Mutating a nanobody against a bacterial metallopeptidase family protein

The target was a bacterial metallopeptidase family protein, possibly a single domain of it: MNRTGFEKLVDQAIRELPREFRKKLSNVVVMVEASPSDELLDELEVPPGDTLFGLYEGTPLTERGFESPLYPDRIRIFQDPIEEECENEDEIKEEIKTTIVHEVAHFFGLDDDYLETLGY

The starting nanobody, numbered sequentially rather than by an antibody scheme, was: QVQLVESGGGMVQPGGSLRLSCAASGFPVIKAGMSWVRRAPGKGPEWVSTIYGRHGNINYADSVKGRFTISRDNAKNTLYLQMNSLKPEDTALYYCAARSGRSPKLHWGQGTQVTVSS

Here is the predicted structure of the unmutated complex.
Amino acid sequence: MNRTGFEKLVDQAIRELPREFRKKLSNVVVMVEASPSDELLDELEVPPGDTLFGLYEGTPLTERGFESPLYPDRIRIFQDPIEEECENEDEIKEEIKTTIVHEVAHFFGLDDDYLETLGY
Amino acid sequence: QVQLVESGGGMVQPGGSLRLSCAASGFPVIKAGMSWVRRAPGKGPEWVSTIYGRHGNINYADSVKGRFTISRDNAKNTLYLQMNSLKPEDTALYYCAARSGRSPKLHWGQGTQVTVSS
């Protein structure tokens, strides 16, 4: 689908997240990109031939110092890998939701078992 | 919890065949990027092959193309590596590795030894 249609699905996916996750995203910049660059994948040590659906970027609260400027965290959503894994718009929206939940959970140290209790 | 258990390694003569298995638990293999990585004696890790996604997108290292075949059985939640026309250079500890498309973190098995010698 075109970028605008995908971005609408991202907005819908965010509104459908559990309140806990919506709160964590209130000051987060959401970016949509076509795909992860080879340079990014190499940096993250993602195996060749594999890909990435999303990436949360930010400074953990325990590492922030008073001398460092506070910038909004950002979450990058990669459109092409997600669309390649999905058959329709409903599946795309659900994958976006799951991707966001897992990236936020990983960054904030939430347990995968906890995510399963929420259906993610 | 994620677990990966490799099996099927052993000793084989040059030109022989082996089939490696990696039994996965804690996640469905269809939702992961599944890879084989090998470590030859005294060398660093070398990526061998990946199967990724619901449609089973497959990639191979040049050194194994045409000889090795990666596959998976989603019902048994198991990854396979069929190794044919084995060479002494294929001697290594073979690891199964998994990651979600949602995270760069890799989960590793303990490996299975493949030895190719006369």

All structures and binding outcomes here were computed, and none was checked by experiment.

In round 1, G33V in the binder's CDR1 lowered predicted affinity. Neither version could be placed reliably on the target, so no contacts explained the drop. The starting nanobody remained the parent sequence, the best design so far and the base for the next mutation.

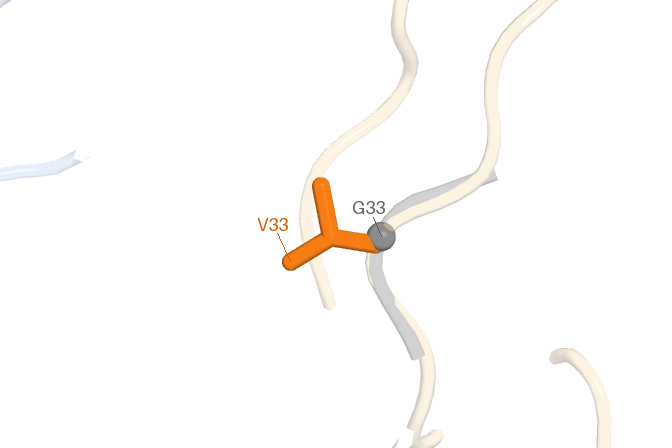
G33V, with the old binder laid onto the new pose and no target residue near enough to draw; close-ups show old side chains in gray, new ones in orange and target residues in blue. In every panel, a dashed line is a polar contact in that particular model; the text follows the consensus of the predictions, so the two can differ.

Round 2 made R102Y in CDR3, and predicted affinity rose. The binder now had a defined position, with its tyrosine resting against target F53 and the helical residues E95, T98, T99 and H102, and hydrogen bonding to E95. An aromatic ring tipped with a hydroxyl probably suited this mix of aromatic and polar groups. R102Y entered the parent sequence.

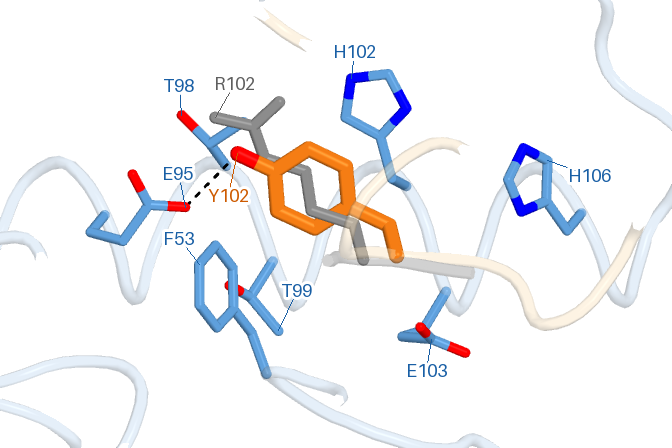
R102Y among target F53, E95, T98, T99 and H102.

With H55R+N59Q in CDR2, round 3 left predicted affinity about level. Binder H55 had touched target E85 and E87 and hydrogen bonded to the E85 backbone, while R55 bonded to the backbone of E84 and C86. Binder Q59 still touched target G49 but lacked the asparagine's hydrogen bond, and framework W47 lost contact with G49. Gains and losses may have cancelled, and neither mutation was kept.

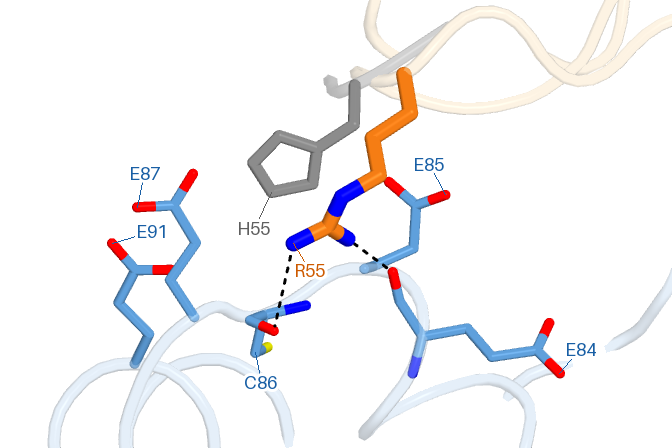
H55R beside target E84, E85, C86 and E87.

Round 4 introduced G101D in CDR3, and predicted affinity fell. Binder G101 had made a backbone-to-backbone hydrogen bond with target F53, whereas the variant had no dependable placement. A negative side chain may have been hard to accommodate where the main chains met. Glycine stayed.

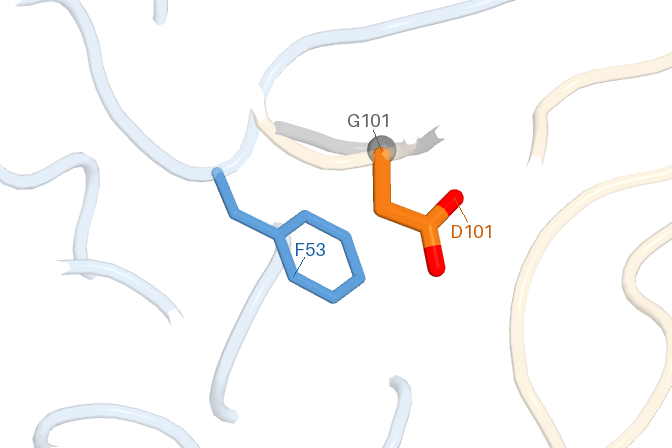
G101D next to target F53.

Round 5 combined CDR1 and CDR2 mutations, A32Y+Y52R, and predicted affinity rose sharply. Binder position 32 had no lasting target contact before or after. Binder Y52 had touched target T51 and hydrogen bonded to E84; R52 lay against D50 and T51, bonded to the G49 backbone and formed a salt bridge with E84.

Nearby, binder R54 gained a hydrogen bond to the target's E85 backbone, plus packing and a salt bridge with E87. Binder H55 stopped packing against E85 and E87, and binder W47 against G49. Added positive charge plausibly suited this acidic surface, although the gain could not be assigned to either mutation alone. Both joined the parent sequence.

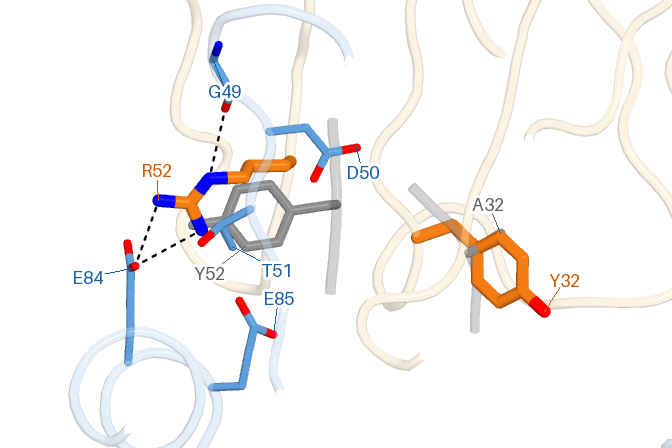
A32Y+Y52R with target G49, D50, T51, E84 and E85.

In round 6, G33E in CDR1 sent predicted affinity far down. Binder G33 had just grazed target D50, and with glutamate no trustworthy complex emerged. Crowding and repulsion from D50 were both plausible causes. The mutation was dropped.

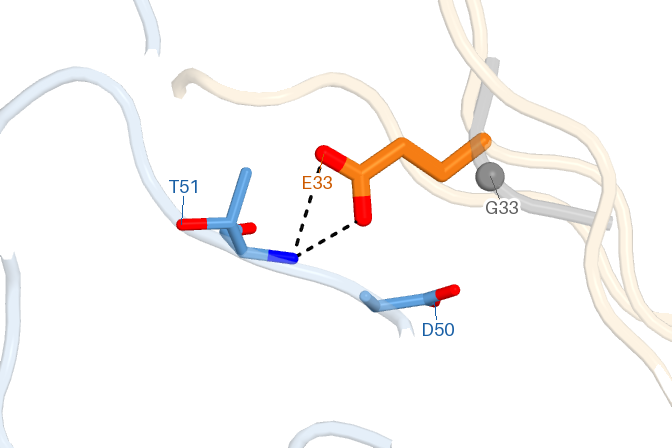
G33E near target D50 and T51.

Round 7 tried G101E in CDR3, which reduced predicted affinity. The glutamate preserved the backbone bond to target F53 and added packing against it, but binder R54 lost its packing and salt bridge with target E87. A local gain had apparently been outweighed by a loss in another loop, and the parent sequence stood.

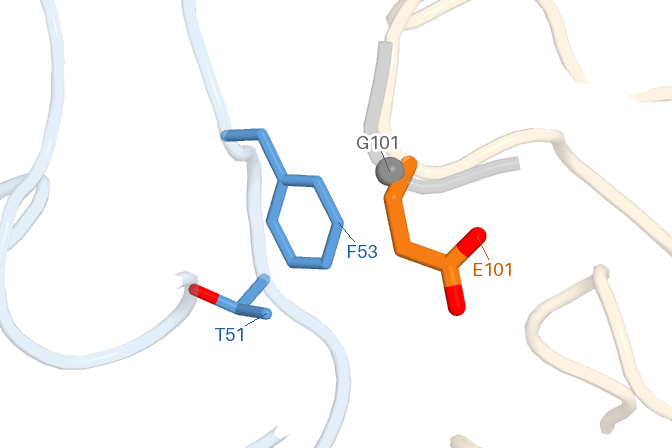
G101E with target T51 and F53.

Under R52Y+G101L in round 8, predicted affinity fell. Binder Y52 still touched target D50 and T51 but lacked the arginine's bonds to G49 and E84, while binder L101 kept the backbone bond to target F53 and leaned against it. Binder N59 gained a bond to the target's G49 backbone, but binder T50 lost its bond to P48, and binder R54 its packing against E85 and E87. Either mutation could have been responsible, and both were discarded.

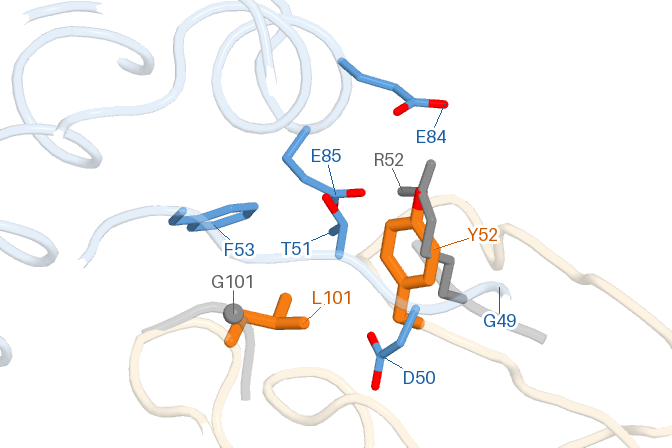
R52Y+G101L with target G49, D50, T51, F53 and E84.

Round 9 placed G53K in CDR2, and predicted affinity declined. Glycine had only brushed target E85, and lysine packed against it. Binder H55 and N59 also gained contacts, with target E87 and G49 respectively, yet binder R54 lost its hydrogen bonds and packing with E85. The lysine seemed to displace its neighbour, so even a complementary charge could carry a cost. G53 was retained.

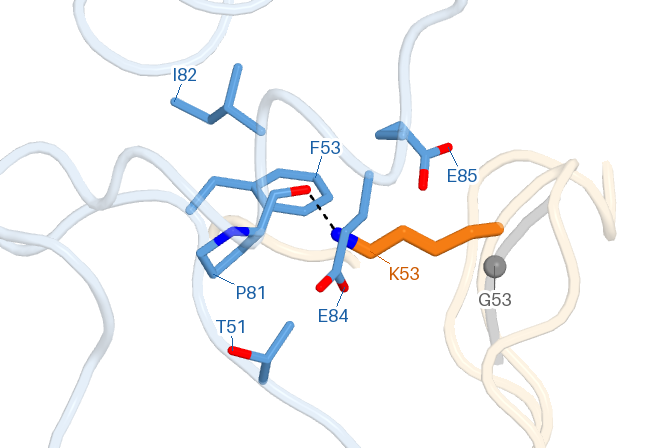
G53K near target P81, I82, E84 and E85.

R52E in CDR2, the mutation of round 10, brought a steep fall in predicted affinity. Binder R52 had engaged target G49, D50, T51 and E84, but the variant could not be positioned with confidence. A carboxylate between the target's D50 and E84 was probably repelled by both. The parent sequence kept its arginine.

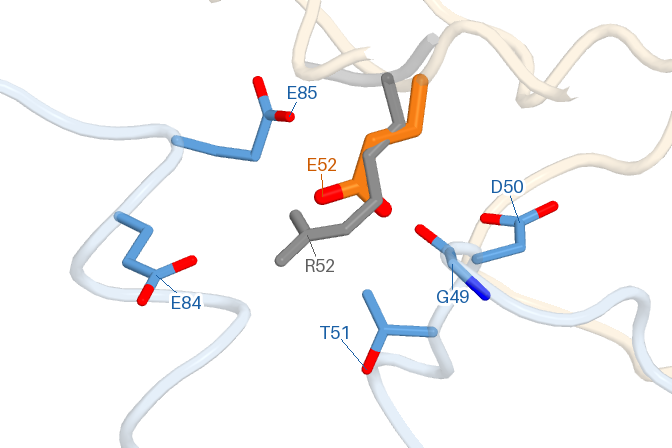
R52E with target G49, D50, T51 and E84.

Round 11 tested G33K+R99E, in CDR1 and CDR3, and predicted affinity fell heavily. Binder R99 had lain against target V46 and D50, with a salt bridge to D50 and a hydrogen bond to the T51 backbone, while binder G33 sat at the edge of D50. The variant had no reliable binding geometry. Charge reversal at 99, bulk at 33 or both may have been to blame, and neither was carried forward.

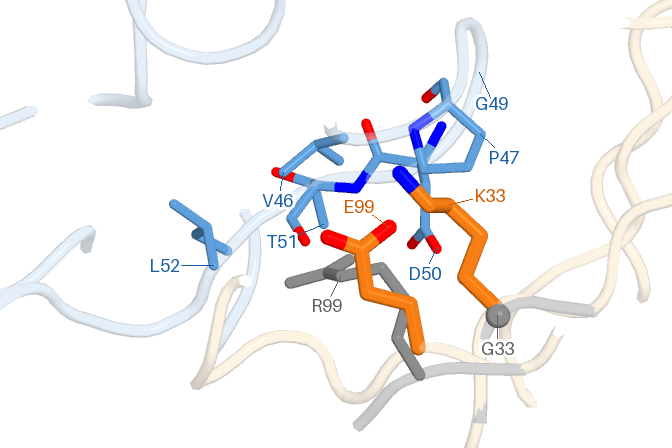
G33K+R99E, laid onto the earlier design's pose, with target V46, D50 and T51.

In round 12, R99K in CDR3 raised predicted affinity. Lysine reproduced the arginine's packing against target V46 and D50, its salt bridge to D50 and its bond to the T51 backbone. The contacts therefore did not explain the gain, though the slimmer cation may have fitted more easily. R99K became part of the parent sequence.

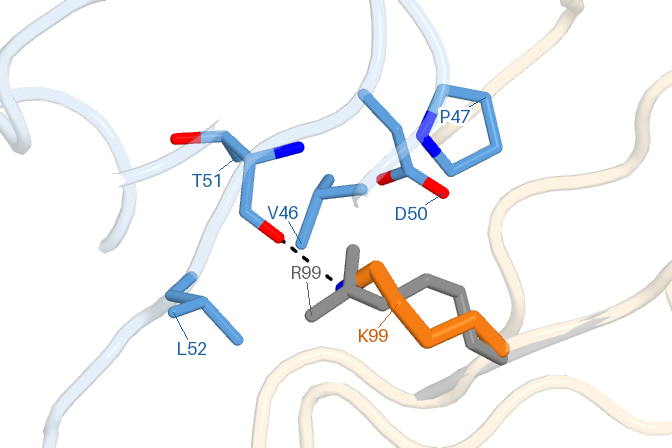
R99K beside target V46, D50 and T51.

Round 13 made Y102T in CDR3, and predicted affinity went down. Threonine still reached target T99 and H102 but lost F53, T98 and E95, including the hydrogen bond. The salt bridge from binder K99 to target D50 also disappeared. Threonine was probably too short to span the site, and tyrosine stayed.

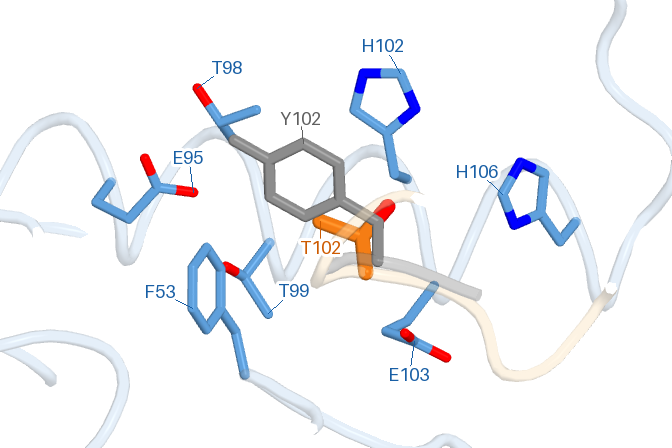
Y102T among target F53, E95, T98, T99 and H102.

After R52Q+Y102Q in round 14, predicted affinity was essentially unchanged. In the current parent sequence, binder R52 merely packed against target D50 and T51, without its earlier salt bridge, and Q52 retained the D50 contact. Binder Q102 still touched target F53, T98, T99 and H102 and hydrogen bonded to E95. This suggested that reach and hydrogen bonding mattered more at 102 than the ring itself, although the paired mutations could have offset each other. Neither was adopted.

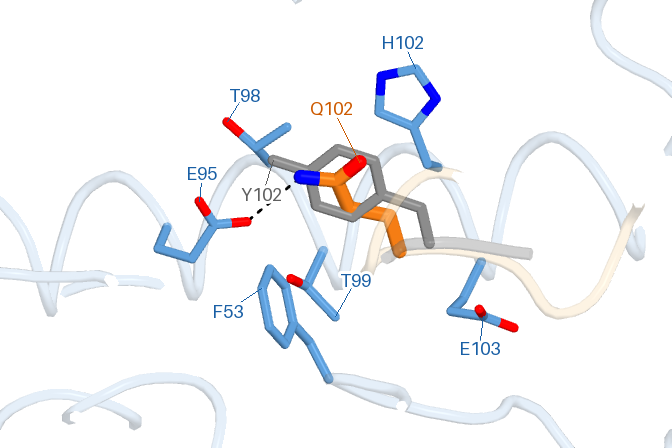
Y102Q with target F53, E95, T98, T99 and H102.

Round 15 introduced T50W in CDR2, and predicted affinity dropped sharply. Binder T50 had hydrogen bonded to the target's P48 backbone and touched D50. Tryptophan traded that bond for one to D50 and lay against G49 and D50. Binder W47 and K99 gained contact with target P47, while binder S35 lost P47 and binder N59 lost G49. The large ring seemed to disturb the fit around this target loop, and it was not kept.

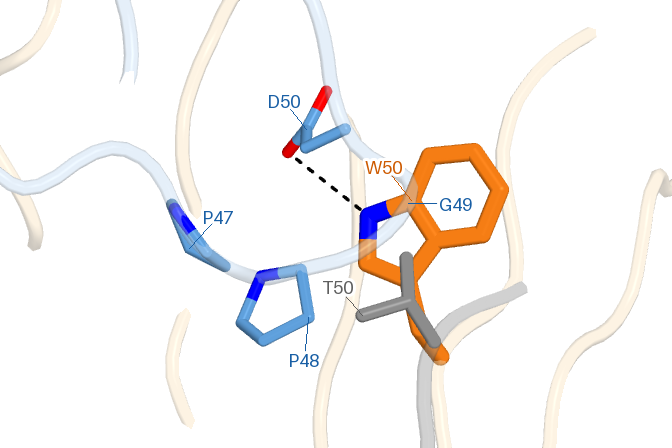
T50W against target P47, P48, G49 and D50.

In round 16, S100D in CDR3 made little difference to predicted affinity. Neither serine nor aspartate held a persistent contact with the target, which probably explained the tolerance. The parent sequence was left as it was.

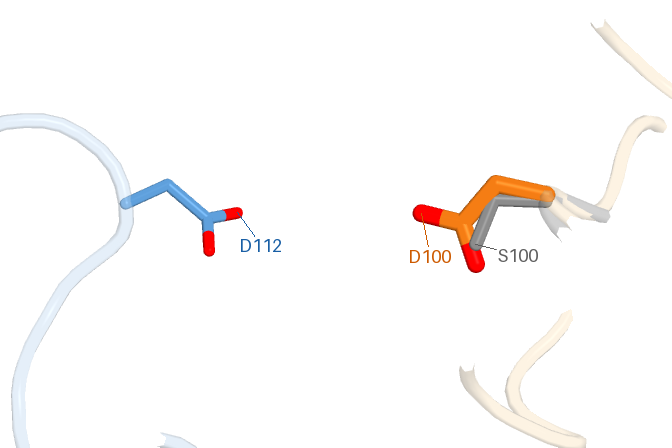
S100D with target D112.

The best design overall carried A32Y+Y52R+R99K+R102Y, with a confidently modelled interface and far higher predicted affinity than the start: QVQLVESGGGMVQPGGSLRLSCAASGFPVIKYGMSWVRRAPGKGPEWVSTIRGRHGNINYADSVKGRFTISRDNAKNTLYLQMNSLKPEDTALYYCAAKSGYSPKLHWGQGTQVTVSS

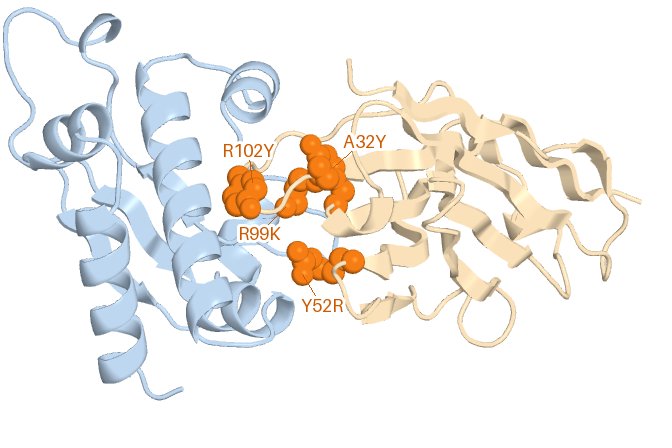
The whole final complex, with the target in pale blue, the binder in pale orange and the side chains that differ from the start as orange spheres.

Taken together, the predictions favored a binder that followed the target's loop from V46 to F53 closely and met its acidic residues with well-placed positive charges. Binder position 99 did best with a cation facing target D50, lysine ahead of arginine. Binder R54, never itself mutated, ended with salt bridges to target E87 and E91, and losses of its contacts accompanied falls in predicted affinity. At binder 52, arginine was part of a large gain, glutamine was tolerated in a paired mutation, and glutamate was strongly disfavored. Binder 102 appeared to need a side chain long enough to reach target F53 and hydrogen bond to E95, as tyrosine and glutamine did.

The predictions also favored staying small where the chains came close: threonine at binder 50, bonded to the target's P48 backbone, and glycine at binder 33, 53 and 101. Binder S35, W47, N59, P104 and L106 completed the packing along target L44 to G49. The changes to avoid were acidic residues at binder 33, 52, 101 and probably 99, a short side chain at 102, and added bulk that won a local contact at the expense of existing ones.